# Reading a minibinder interface on a GNAT family N-acetyltransferase

The target is a GNAT family N-acetyltransferase from Actinomycetes, possibly one domain of the full protein.

Target sequence: MTQFREARPGDFEHIMRLYRQLHPGDPVLHDGSDAAAFAQILGSPGLHLFVLEAEEAIVATTYLNLIPNLTRSVSPYAVIENVVVEETLRGTGLGKQIMAGTLQAAWDAGCYKAMLQTGSRTPATHAFYRACGFSPDAKTAYLARPS

Starting minibinder sequence: DERRRERIEAAAEEALRAVAARFGARELRVRDRQLKESGGILTLVLFLELETAAGRRDVIAGLAVDEDARVLEAYMIFYDDERGLYSDERIELE

Predicted complex (target, then binder):
């Protein structure tokens, strides 16, 4: 059975392992900035790392960002990032399971919406997000980068 | 609540002694601390500076306490000289 829960201090190396699957081109860091960022997220009220634990293994993770907001009756909104499922367990429903828990946490916090973005054009990725309840046509995204 | 705060503070004191012992620290200073409650779990993150015979060392300690004021876990994150990167290790509490 799987358990949805907030990340704990002992999950650091397990989460970083999953992130290397998500972004295999990212450099391996040795200066401790990853450990410091992980610790900051664990201690920050509006930031939530979630995991699915199965048989003492971390098999999926999401990163929920709760953003305070002064409109929509002072309702916060959420941005979800870094969605990853253990590559050998994809297609088994774990992604939908962790996303359902992540969205429920956003609703429990009073968010009036939750958003994510994907650069993937594969039909499977888009089918997955639609199955999780996201609409691809709700907004137009604009992206800017530093000069 | 007050009961969970008292428990996590007591566990933190134990954890600090264990961390100091683990590295043979002559002195330990808490540089910063963060306390968060989410989903019924109270989490305390401590940013530590240790003075050891081998020099200064930075350690991150994290503790979690559940709704029943039970300590769920205590871990430290530190630079692992053998691996050349930061690693986590369980802190054994009494």
């Amino acid at each position: 059975m799987t358990q949805f829960r907030e990340a704990r201090p002992g999950d650091f190396e397990h989460i970083m392992r999953l992130y290397r699957q998500l972004h295999p081109g990212d450099p391996v860091l040795h200066d401790g900035s990853d450990a410091a960022a992980f610790a900051q997220i664990l201690g920050s009220p509006g930031l939530h790392l979630f995991v699915l634990e199965a048989e003492e293994a971390i098999v999926a993770t999401t990163y929920l960002n709760l953003i305070p907001n002064l409109t929509r009756s002072v309702s916060p909104y959420a941005v979800i990032e870094n969605v990853v499922v253990e590559e050998t367990l994809r297609g088994t429903g774990l992604g939908k399971q962790i996303m359902a828990g992540t969205l429920q946490a956003a609703w429990d916090a009073g968010c009036y919406k939750a958003m994510l973005q994907t650069g993937s054009r594969t039909p499977a990725t888009h089918a997955f997000y639609r199955a999780c309840g996201f609409s691809p046509d709700a907004k137009t995204a604009y992206l800017a980068r530093p000069s | 609540d007050e009961r969970r705060r008292e428990r996590i503070e007591a566990a933190a004191e134990e954890a600090l002694r264990a961390v100091a012992a683990r590295f043979g620290a002559r002195e330990l200073r808490v540089r910063d601390r963060q306390l968060k409650e989410s989903g019924g779990i109270l989490t305390l993150v401590l940013f530590l500076e240790l003075e050891t015979a081998a020099g200064r060392r930075d350690v991150i300690a994290g503790l979690a306490v559940d709704e029943d004021a039970r300590v769920l876990e205590a871990y430290m994150i530190f630079y692992d000289d053998e691996r050349g990167l930061y690693s986590d290790e369980r802190i054994e509490l009494e």

Every structure and every effect described here comes from computer models, and no experiment has yet checked any of them.

## 1. Isoleucine 77 to lysine, arginine 83 to asparagine

This candidate carries both mutations into the starting design, which serves as the first parent sequence, and it is a far poorer predicted binder. The parent sequence is kept. In it, the binder's Ile77, on strand 4, packs against the target's Phe12 and Phe38, while the binder's Arg83, in a loop, forms a salt bridge with the target's Glu13. The model gives no reliable placement for the mutated complex, so new contacts cannot be read. A likely reason is that lysine puts a charge where two aromatic rings favor a greasy side chain, while asparagine has no charge to pair with Glu13. The two effects cannot be separated.

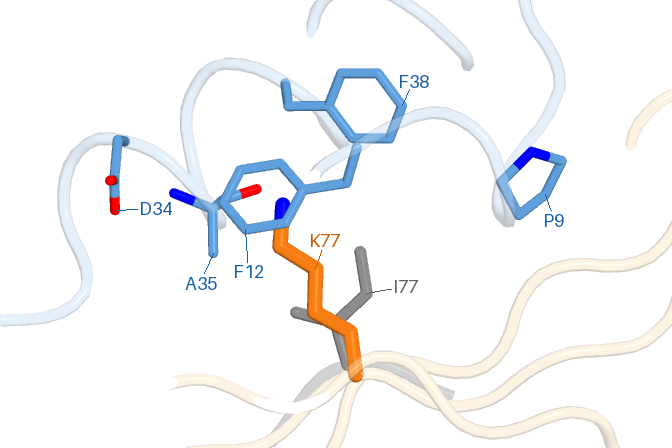
Close-up of isoleucine 77 to lysine, laid onto the earlier design's pose, with the old side chain gray, the new one orange, and the target's Pro9, Phe12, Asp34, Ala35 and Phe38 blue. Each close-up shows one of several predicted models, with close polar atoms joined by dashes; only those that persist from model to model count as bonds in the text.

## 2. Arginine 83 to methionine, tyrosine 86 to phenylalanine

With these two mutations, the modelled interaction gets weaker, and the parent sequence stays as it was. Arg83 again starts from its salt bridge with the target's Glu13. Tyr86, on the binder's strand 5, packs against the target's Gly32 and Ala35. The model does not settle on a trustworthy pose for the pair, so the fate of these contacts is unknown. Methionine is uncharged and cannot replace the salt bridge, which probably contributes. Phenylalanine keeps the ring of tyrosine but lacks its hydroxyl, and whether that matters here cannot be told from this pair.

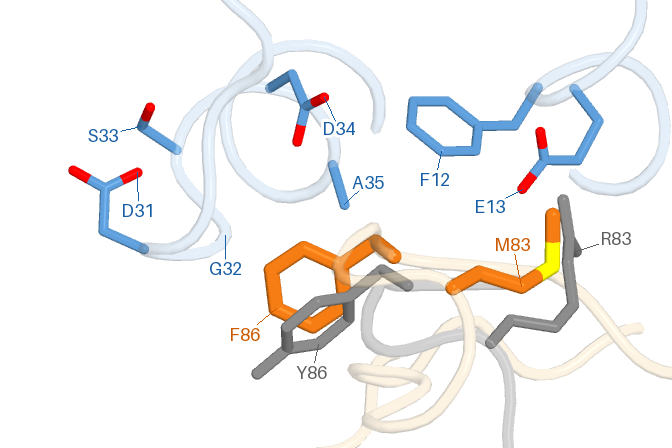
Close-up of tyrosine 86 to phenylalanine and arginine 83 to methionine, with the target's Phe12, Glu13, Asp31, Gly32, Ser33, Asp34 and Ala35.

## 3. Leucine 35 to alanine, arginine 83 to methionine

This candidate is a poorer predicted binder than the parent sequence, which is retained. Leu35, on strand 1 of the binder, only grazes the target's Gly43, so trimming it to alanine removes little direct contact. Arg83 has more to lose: its salt bridge with the target's Glu13 needs a positive charge, and methionine has none. That makes the arginine change the likelier source of the loss, but only as an inference, since the complex is not placed with confidence and the mutations come together.

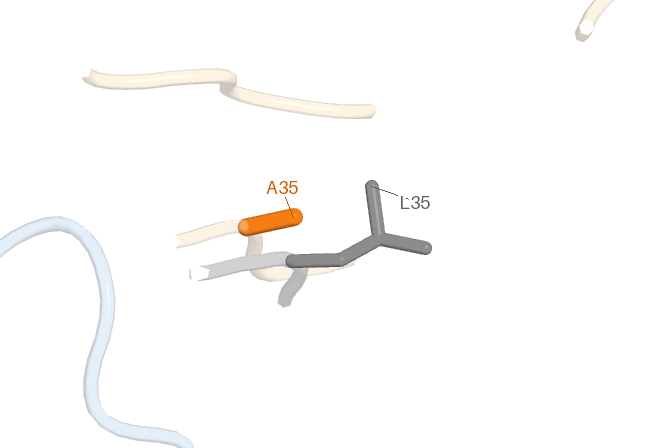
Close-up of leucine 35 to alanine, with no target residue close enough to be drawn.

## 4. Glutamine 34 to tyrosine, valine 45 to methionine

Together these mutations are predicted to boost binding by a large margin, and the candidate becomes the new parent sequence. Gln34, on strand 1, packs on the target's Gly43; Tyr34 reaches Gln40 as well. Val45, on strand 2, packs on the target's Ala39 and Leu42, and Met45 keeps both while adding Pro9. Elsewhere, the binder's Phe47 now packs on Ala36 and its Tyr79 on His30. Both new side chains are larger and offer more surface for packing, which plausibly explains the gain, although the share owed to each is unknown.

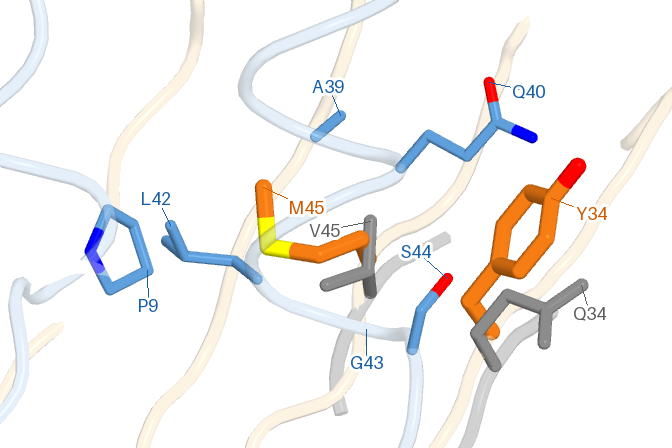
Close-up of valine 45 to methionine and glutamine 34 to tyrosine, with the target's Pro9, Ala39, Gln40, Leu42, Gly43 and Ser44.

## 5. Lysine 36 to leucine, isoleucine 60 to leucine

Adding this pair to the new parent sequence is predicted to diminish binding severely, so neither mutation is carried forward. Lys36, on strand 1, has a side chain that hydrogen-bonds to the backbone of the target's Ile41, Leu42, Ser44 and Leu47 and packs along Leu42, Gly43, Ser44 and Pro45. Ile60, on strand 3, packs on Ala35 and Ala39. No dependable pose emerges for the candidate. Leucine at 36 cannot make side-chain hydrogen bonds, so losing that polar network is a probable cause. The change at 60 is subtler, swapping one greasy side chain for another of equal size but different shape, and its part remains open.

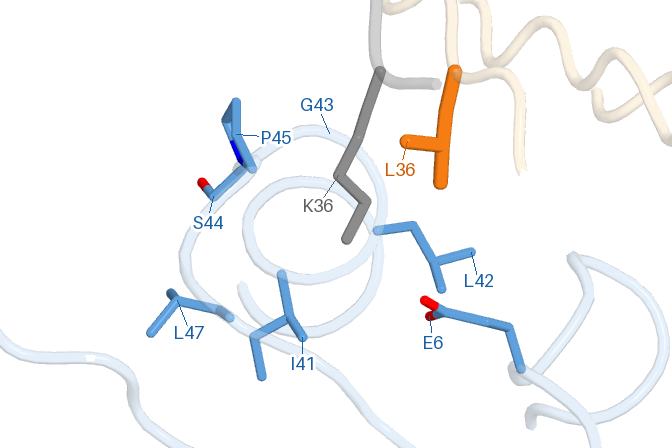
Close-up of lysine 36 to leucine, with the target's Glu6, Ile41, Leu42, Gly43, Ser44, Pro45 and Leu47.

## 6. Methionine 45 to tryptophan, isoleucine 60 to serine

The result is a far poorer predicted binder, and the parent sequence is unchanged. Met45 packs on the target's Pro9, Ala39 and Leu42, and Ile60 on its Ala35 and Ala39, so both side chains meet the target near Ala39. The modelled complex is too uncertain to show what replaces these contacts. Tryptophan is much bulkier than methionine and may not fit, while serine is small and polar and gives up greasy surface facing the alanines. Either could account for the drop.

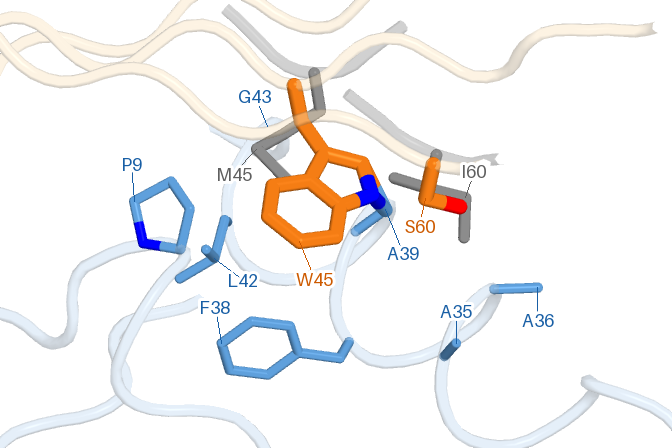
Close-up of methionine 45 to tryptophan and isoleucine 60 to serine, with the target's Pro9, Ala35, Ala36, Phe38, Ala39, Leu42 and Gly43.

## 7. Leucine 72 to glutamine, isoleucine 77 to valine

Here the modelled interaction gets much weaker, and the parent sequence is kept. Both residues are on strand 4. Leu72 merely skims the target's Arg8, and Gln72 makes no lasting contact. Ile77 packs on Phe12 and Phe38; Val77 keeps Phe12, gains Pro9 and loses Phe38. Valine is one carbon smaller, which may explain the lost contact. There are gains, including a salt bridge between the binder's Glu73 and Arg8, and Tyr34 packing on Ala39, Leu85 on Glu13. Against them, Lys36 loses its hydrogen bond to the backbone of Ile41 and its packing on Leu42, and Ser38 loses its hydrogen bond to His48.

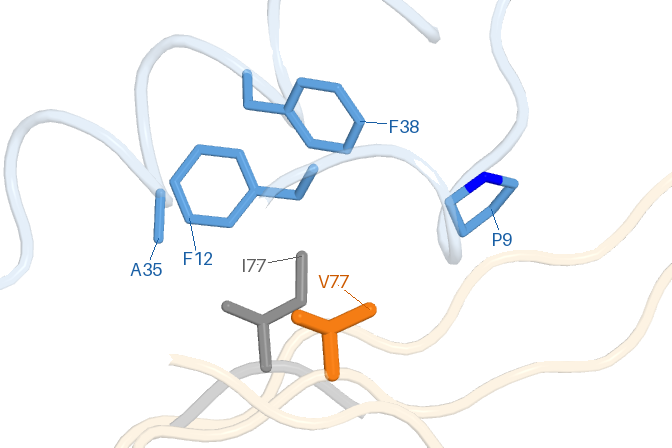
Close-up of isoleucine 77 to valine, with the target's Pro9, Phe12, Ala35 and Phe38.

## 8. Tyrosine 34 to arginine, methionine 45 to valine

This candidate is predicted to bind less well than the parent sequence, which stays in place. Arg34 still packs on the target's Gly43 but drops Gln40. Val45 holds on to Ala39 and Leu42 but no longer reaches Pro9, and the binder's Phe47 loses its packing on Ala36. The shorter valine and the loss of the tyrosine ring both plausibly reduce packing, and the pair does not reveal which costs more.

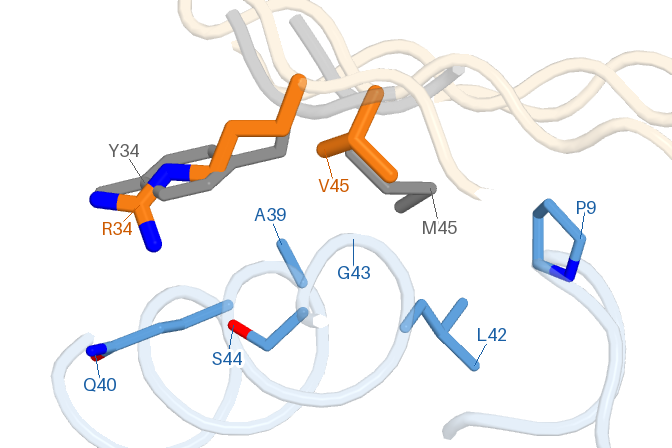
Close-up of methionine 45 to valine and tyrosine 34 to arginine, with the target's Pro9, Ala39, Gln40, Leu42, Gly43 and Ser44.

## 9. Glutamate 73 to phenylalanine, serine 87 to asparagine

These mutations are predicted to diminish binding greatly, and the parent sequence remains. Glu73, on strand 4, packs on the target's Arg8 and Pro9, and its side chain hydrogen-bonds to the backbone of Gly10. Ser87, on strand 5, packs on Glu13. The candidate's pose is not reliable enough to compare. Phenylalanine has neither the negative charge that suits a site beside Arg8 nor the means to hydrogen-bond to Gly10, a reasonable explanation that still leaves the asparagine's effect unresolved.

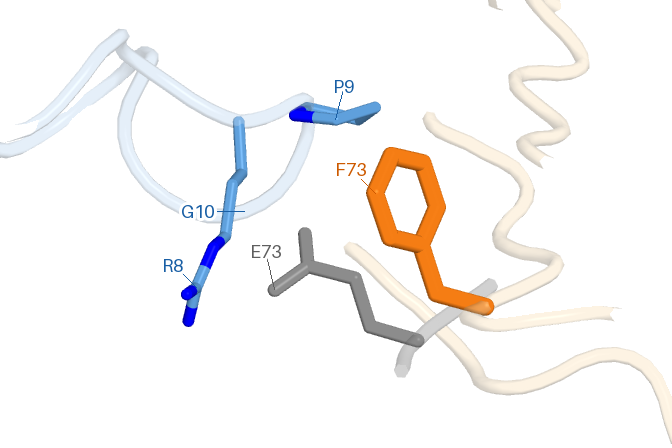
Close-up of glutamate 73 to phenylalanine, with the target's Arg8, Pro9 and Gly10.

## 10. Tyrosine 75 to phenylalanine, tyrosine 86 to leucine

The candidate is a much poorer predicted binder, and the parent sequence holds. Yet the contacts hardly move. Phe75, on strand 4, packs on the target's Pro9 and Gly10 just as Tyr75 does, and Leu86, on strand 5, packs on Phe12, Gly32 and Ala35 just as Tyr86 does. Nearby, Ser87 trades packing on Glu13 for a hydrogen bond to it. Both mutations remove a tyrosine hydroxyl, and the second also removes a ring, but the listed contacts do not explain so large a drop.

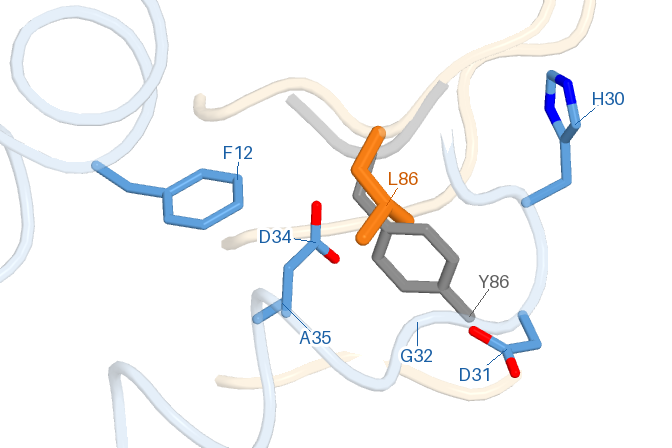
Close-up of tyrosine 86 to leucine, with the target's Phe12, His30, Asp31, Gly32, Asp34 and Ala35.

## 11. Isoleucine 60 to valine, glutamate 73 to aspartate

With this pair the modelled interaction gets stronger, by a clear but not dramatic step, and the candidate becomes the parent sequence. Val60 packs on the target's Ala35 and Ala39, as Ile60 does. Asp73 keeps the packing on Arg8 and Pro9 and the side-chain hydrogen bond to the backbone of Gly10. Around them, Tyr34 gains Ala39, Met45 gains Phe38, and Tyr79 gains a hydrogen bond to His30, while Ser38 loses its hydrogen bond to His48 and Phe47 its packing on Ala39. Both replacements are one carbon shorter with the same character, so they may let neighbors settle better, but the contacts do not prove it.

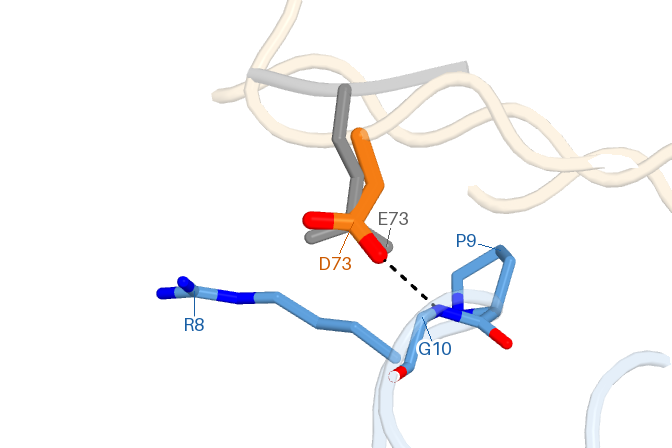
Close-up of glutamate 73 to aspartate, with the target's Arg8, Pro9 and Gly10.

## 12. Leucine 72 to phenylalanine, isoleucine 77 to phenylalanine

This double change is predicted to weaken binding heavily, and the parent sequence is not replaced. Phe72 packs on the target's Arg8, which Leu72 only brushes. Ile77 packs on Phe12, Ala35 and Phe38; Phe77 keeps the two aromatic partners, adds Pro9 and loses Ala35. Nearby, Val60 loses Ala39, Tyr79 its hydrogen bond to His30, and Tyr86 its packing on Phe12. The larger rings probably disturb these neighbors, at a cost greater than the added contacts repay.

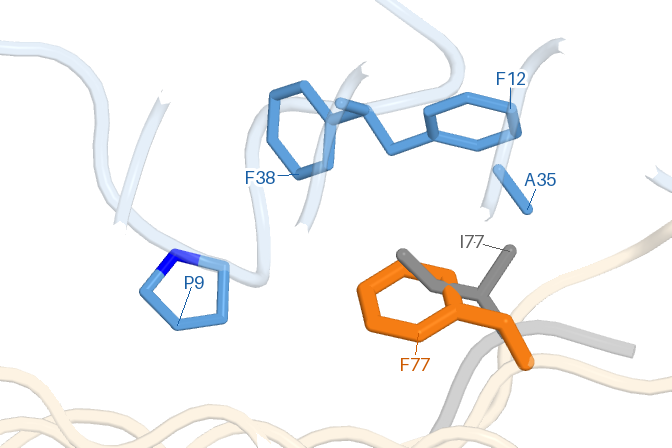
Close-up of isoleucine 77 to phenylalanine, with the target's Pro9, Phe12, Ala35 and Phe38.

## 13. Tyrosine 34 to alanine, methionine 45 to valine

The modelled interaction becomes far weaker, and the parent sequence survives intact. Tyr34 packs on the target's Ala39, Gln40 and Gly43, of which Ala34 keeps only Gly43. Met45 packs on Pro9, Phe38, Ala39 and Leu42, of which Val45 keeps only Ala39. Phe47 regains Ala39 and Leu72 packs on Arg8, but Val60 loses Ala35 and Tyr79 its hydrogen bond to His30. Two smaller side chains cover less of the target, which fits the result without dividing the blame.

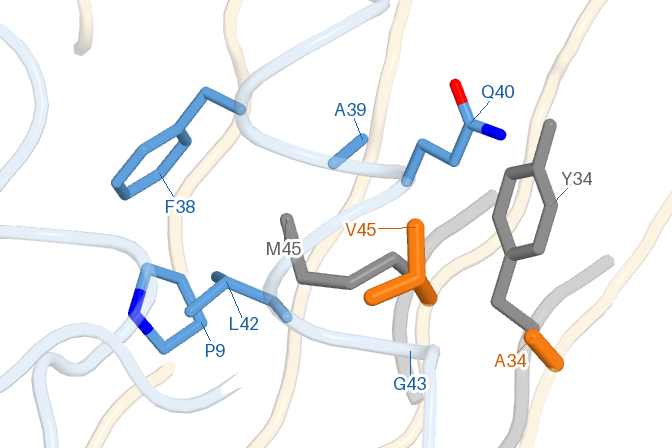
Close-up of methionine 45 to valine and tyrosine 34 to alanine, with the target's Pro9, Phe38, Ala39, Gln40, Leu42 and Gly43.

## 14. Tyrosine 75 to leucine, tyrosine 86 to asparagine

Measured against the parent sequence, which is kept, this candidate is a poorer predicted binder. Leu75 retains the packing on the target's Pro9 and Gly10. Tyr86 packs on Phe12, Asp31, Gly32 and Ala35, whereas Asn86 packs on Phe12 and Asp34 and hydrogen-bonds to Asp34. Thr43 and Ala64 pick up contacts with Pro9, and Thr43 also with Leu42, but Asp73 loses Arg8 and Asp88 its side-chain hydrogen bond to the backbone of Glu13. Asparagine is smaller and has no ring, so one new hydrogen bond may not make up for the lost packing.

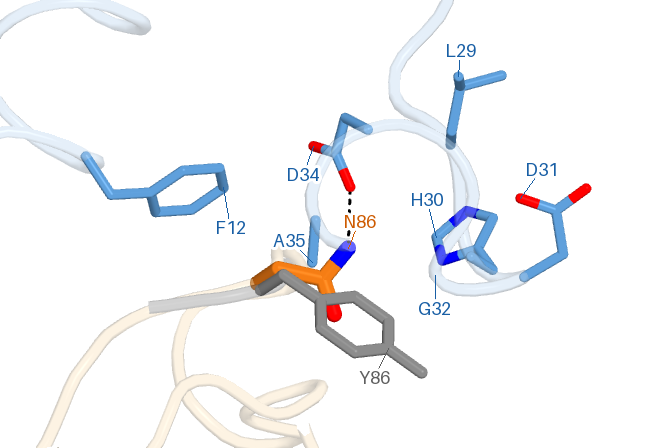
Close-up of tyrosine 86 to asparagine, with the target's Phe12, Leu29, His30, Asp31, Gly32, Asp34 and Ala35.

## 15. Threonine 43 to alanine, arginine 83 to valine

This pair gives a far poorer predicted binder, and neither mutation is adopted. Thr43, on strand 2, touches the target's Leu42 only lightly, and so does Ala43. Val83 finds no stable partner, where Arg83 has its salt bridge with Glu13. Asp73 gains a salt bridge with Arg8 and Leu85 packs on Val28, but these do not rescue the prediction. Losing the charge pair at 83 is the plainest explanation, though the change at 43 is not ruled out.

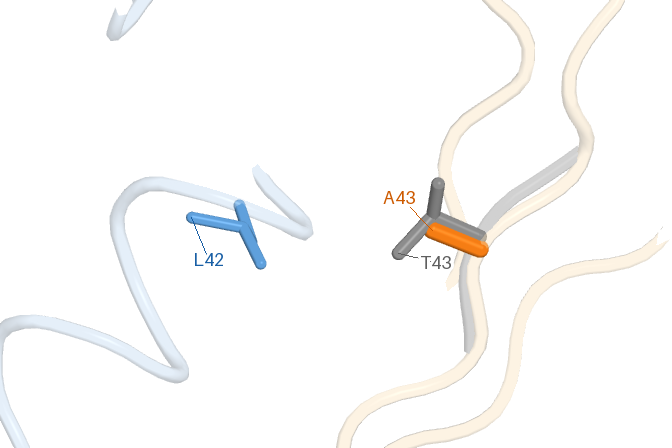
Close-up of threonine 43 to alanine, with the target's Leu42.

The best design overall is therefore the candidate from the eleventh trial. It differs from the start by Tyr34, Met45, Val60 and Asp73, and it is a far better predicted binder.

Final minibinder sequence: DERRRERIEAAAEEALRAVAARFGARELRVRDRYLKESGGILTLMLFLELETAAGRRDVVAGLAVDEDARVLDAYMIFYDDERGLYSDERIELE

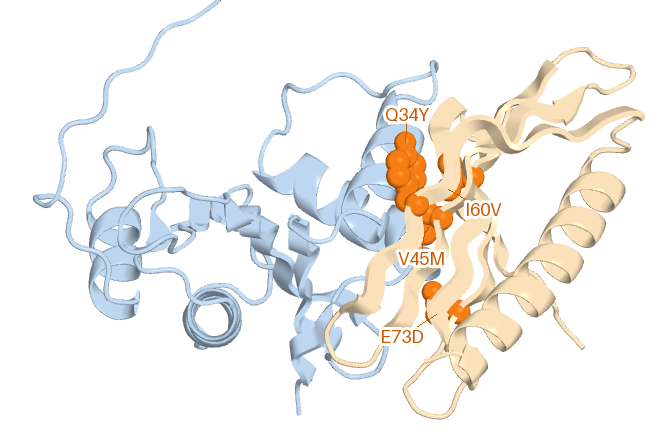
The whole final complex, with the target pale blue, the binder pale orange, and the side chains that differ from the start shown as orange spheres.

## What this target wants from a binder

The predictions favor a greasy center with polar anchors around it. Against Pro9, Phe38, Ala39 and Leu42 of the target, position 45 favors methionine; valine and tryptophan both appear in weaker pairs. Position 34 favors tyrosine over arginine or alanine, though it is never tested apart from 45. Position 60 suits a compact greasy side chain: valine is in the best design, while leucine and serine appear only in losing pairs. Position 77, facing Phe12 and Phe38, favors isoleucine over lysine, valine or phenylalanine.

Among the anchors, Lys36 serves the backbone from Ile41 to Leu47, and a greasy replacement looks unwise. Position 73 favors a short acid beside Arg8 and Gly10. Arg83 pairs with Glu13, and all four pairs that remove its charge fare worse. Tyrosines at 75 and 86 are best kept, even though some substitutes preserve most contacts.

What to avoid, then, is charge against the aromatic patch, lost charge opposite Glu13, and bulk or trimming in the packed center. Every mutation here was made in a pair, so each of these preferences is an inference that single changes, and then experiments, would need to test.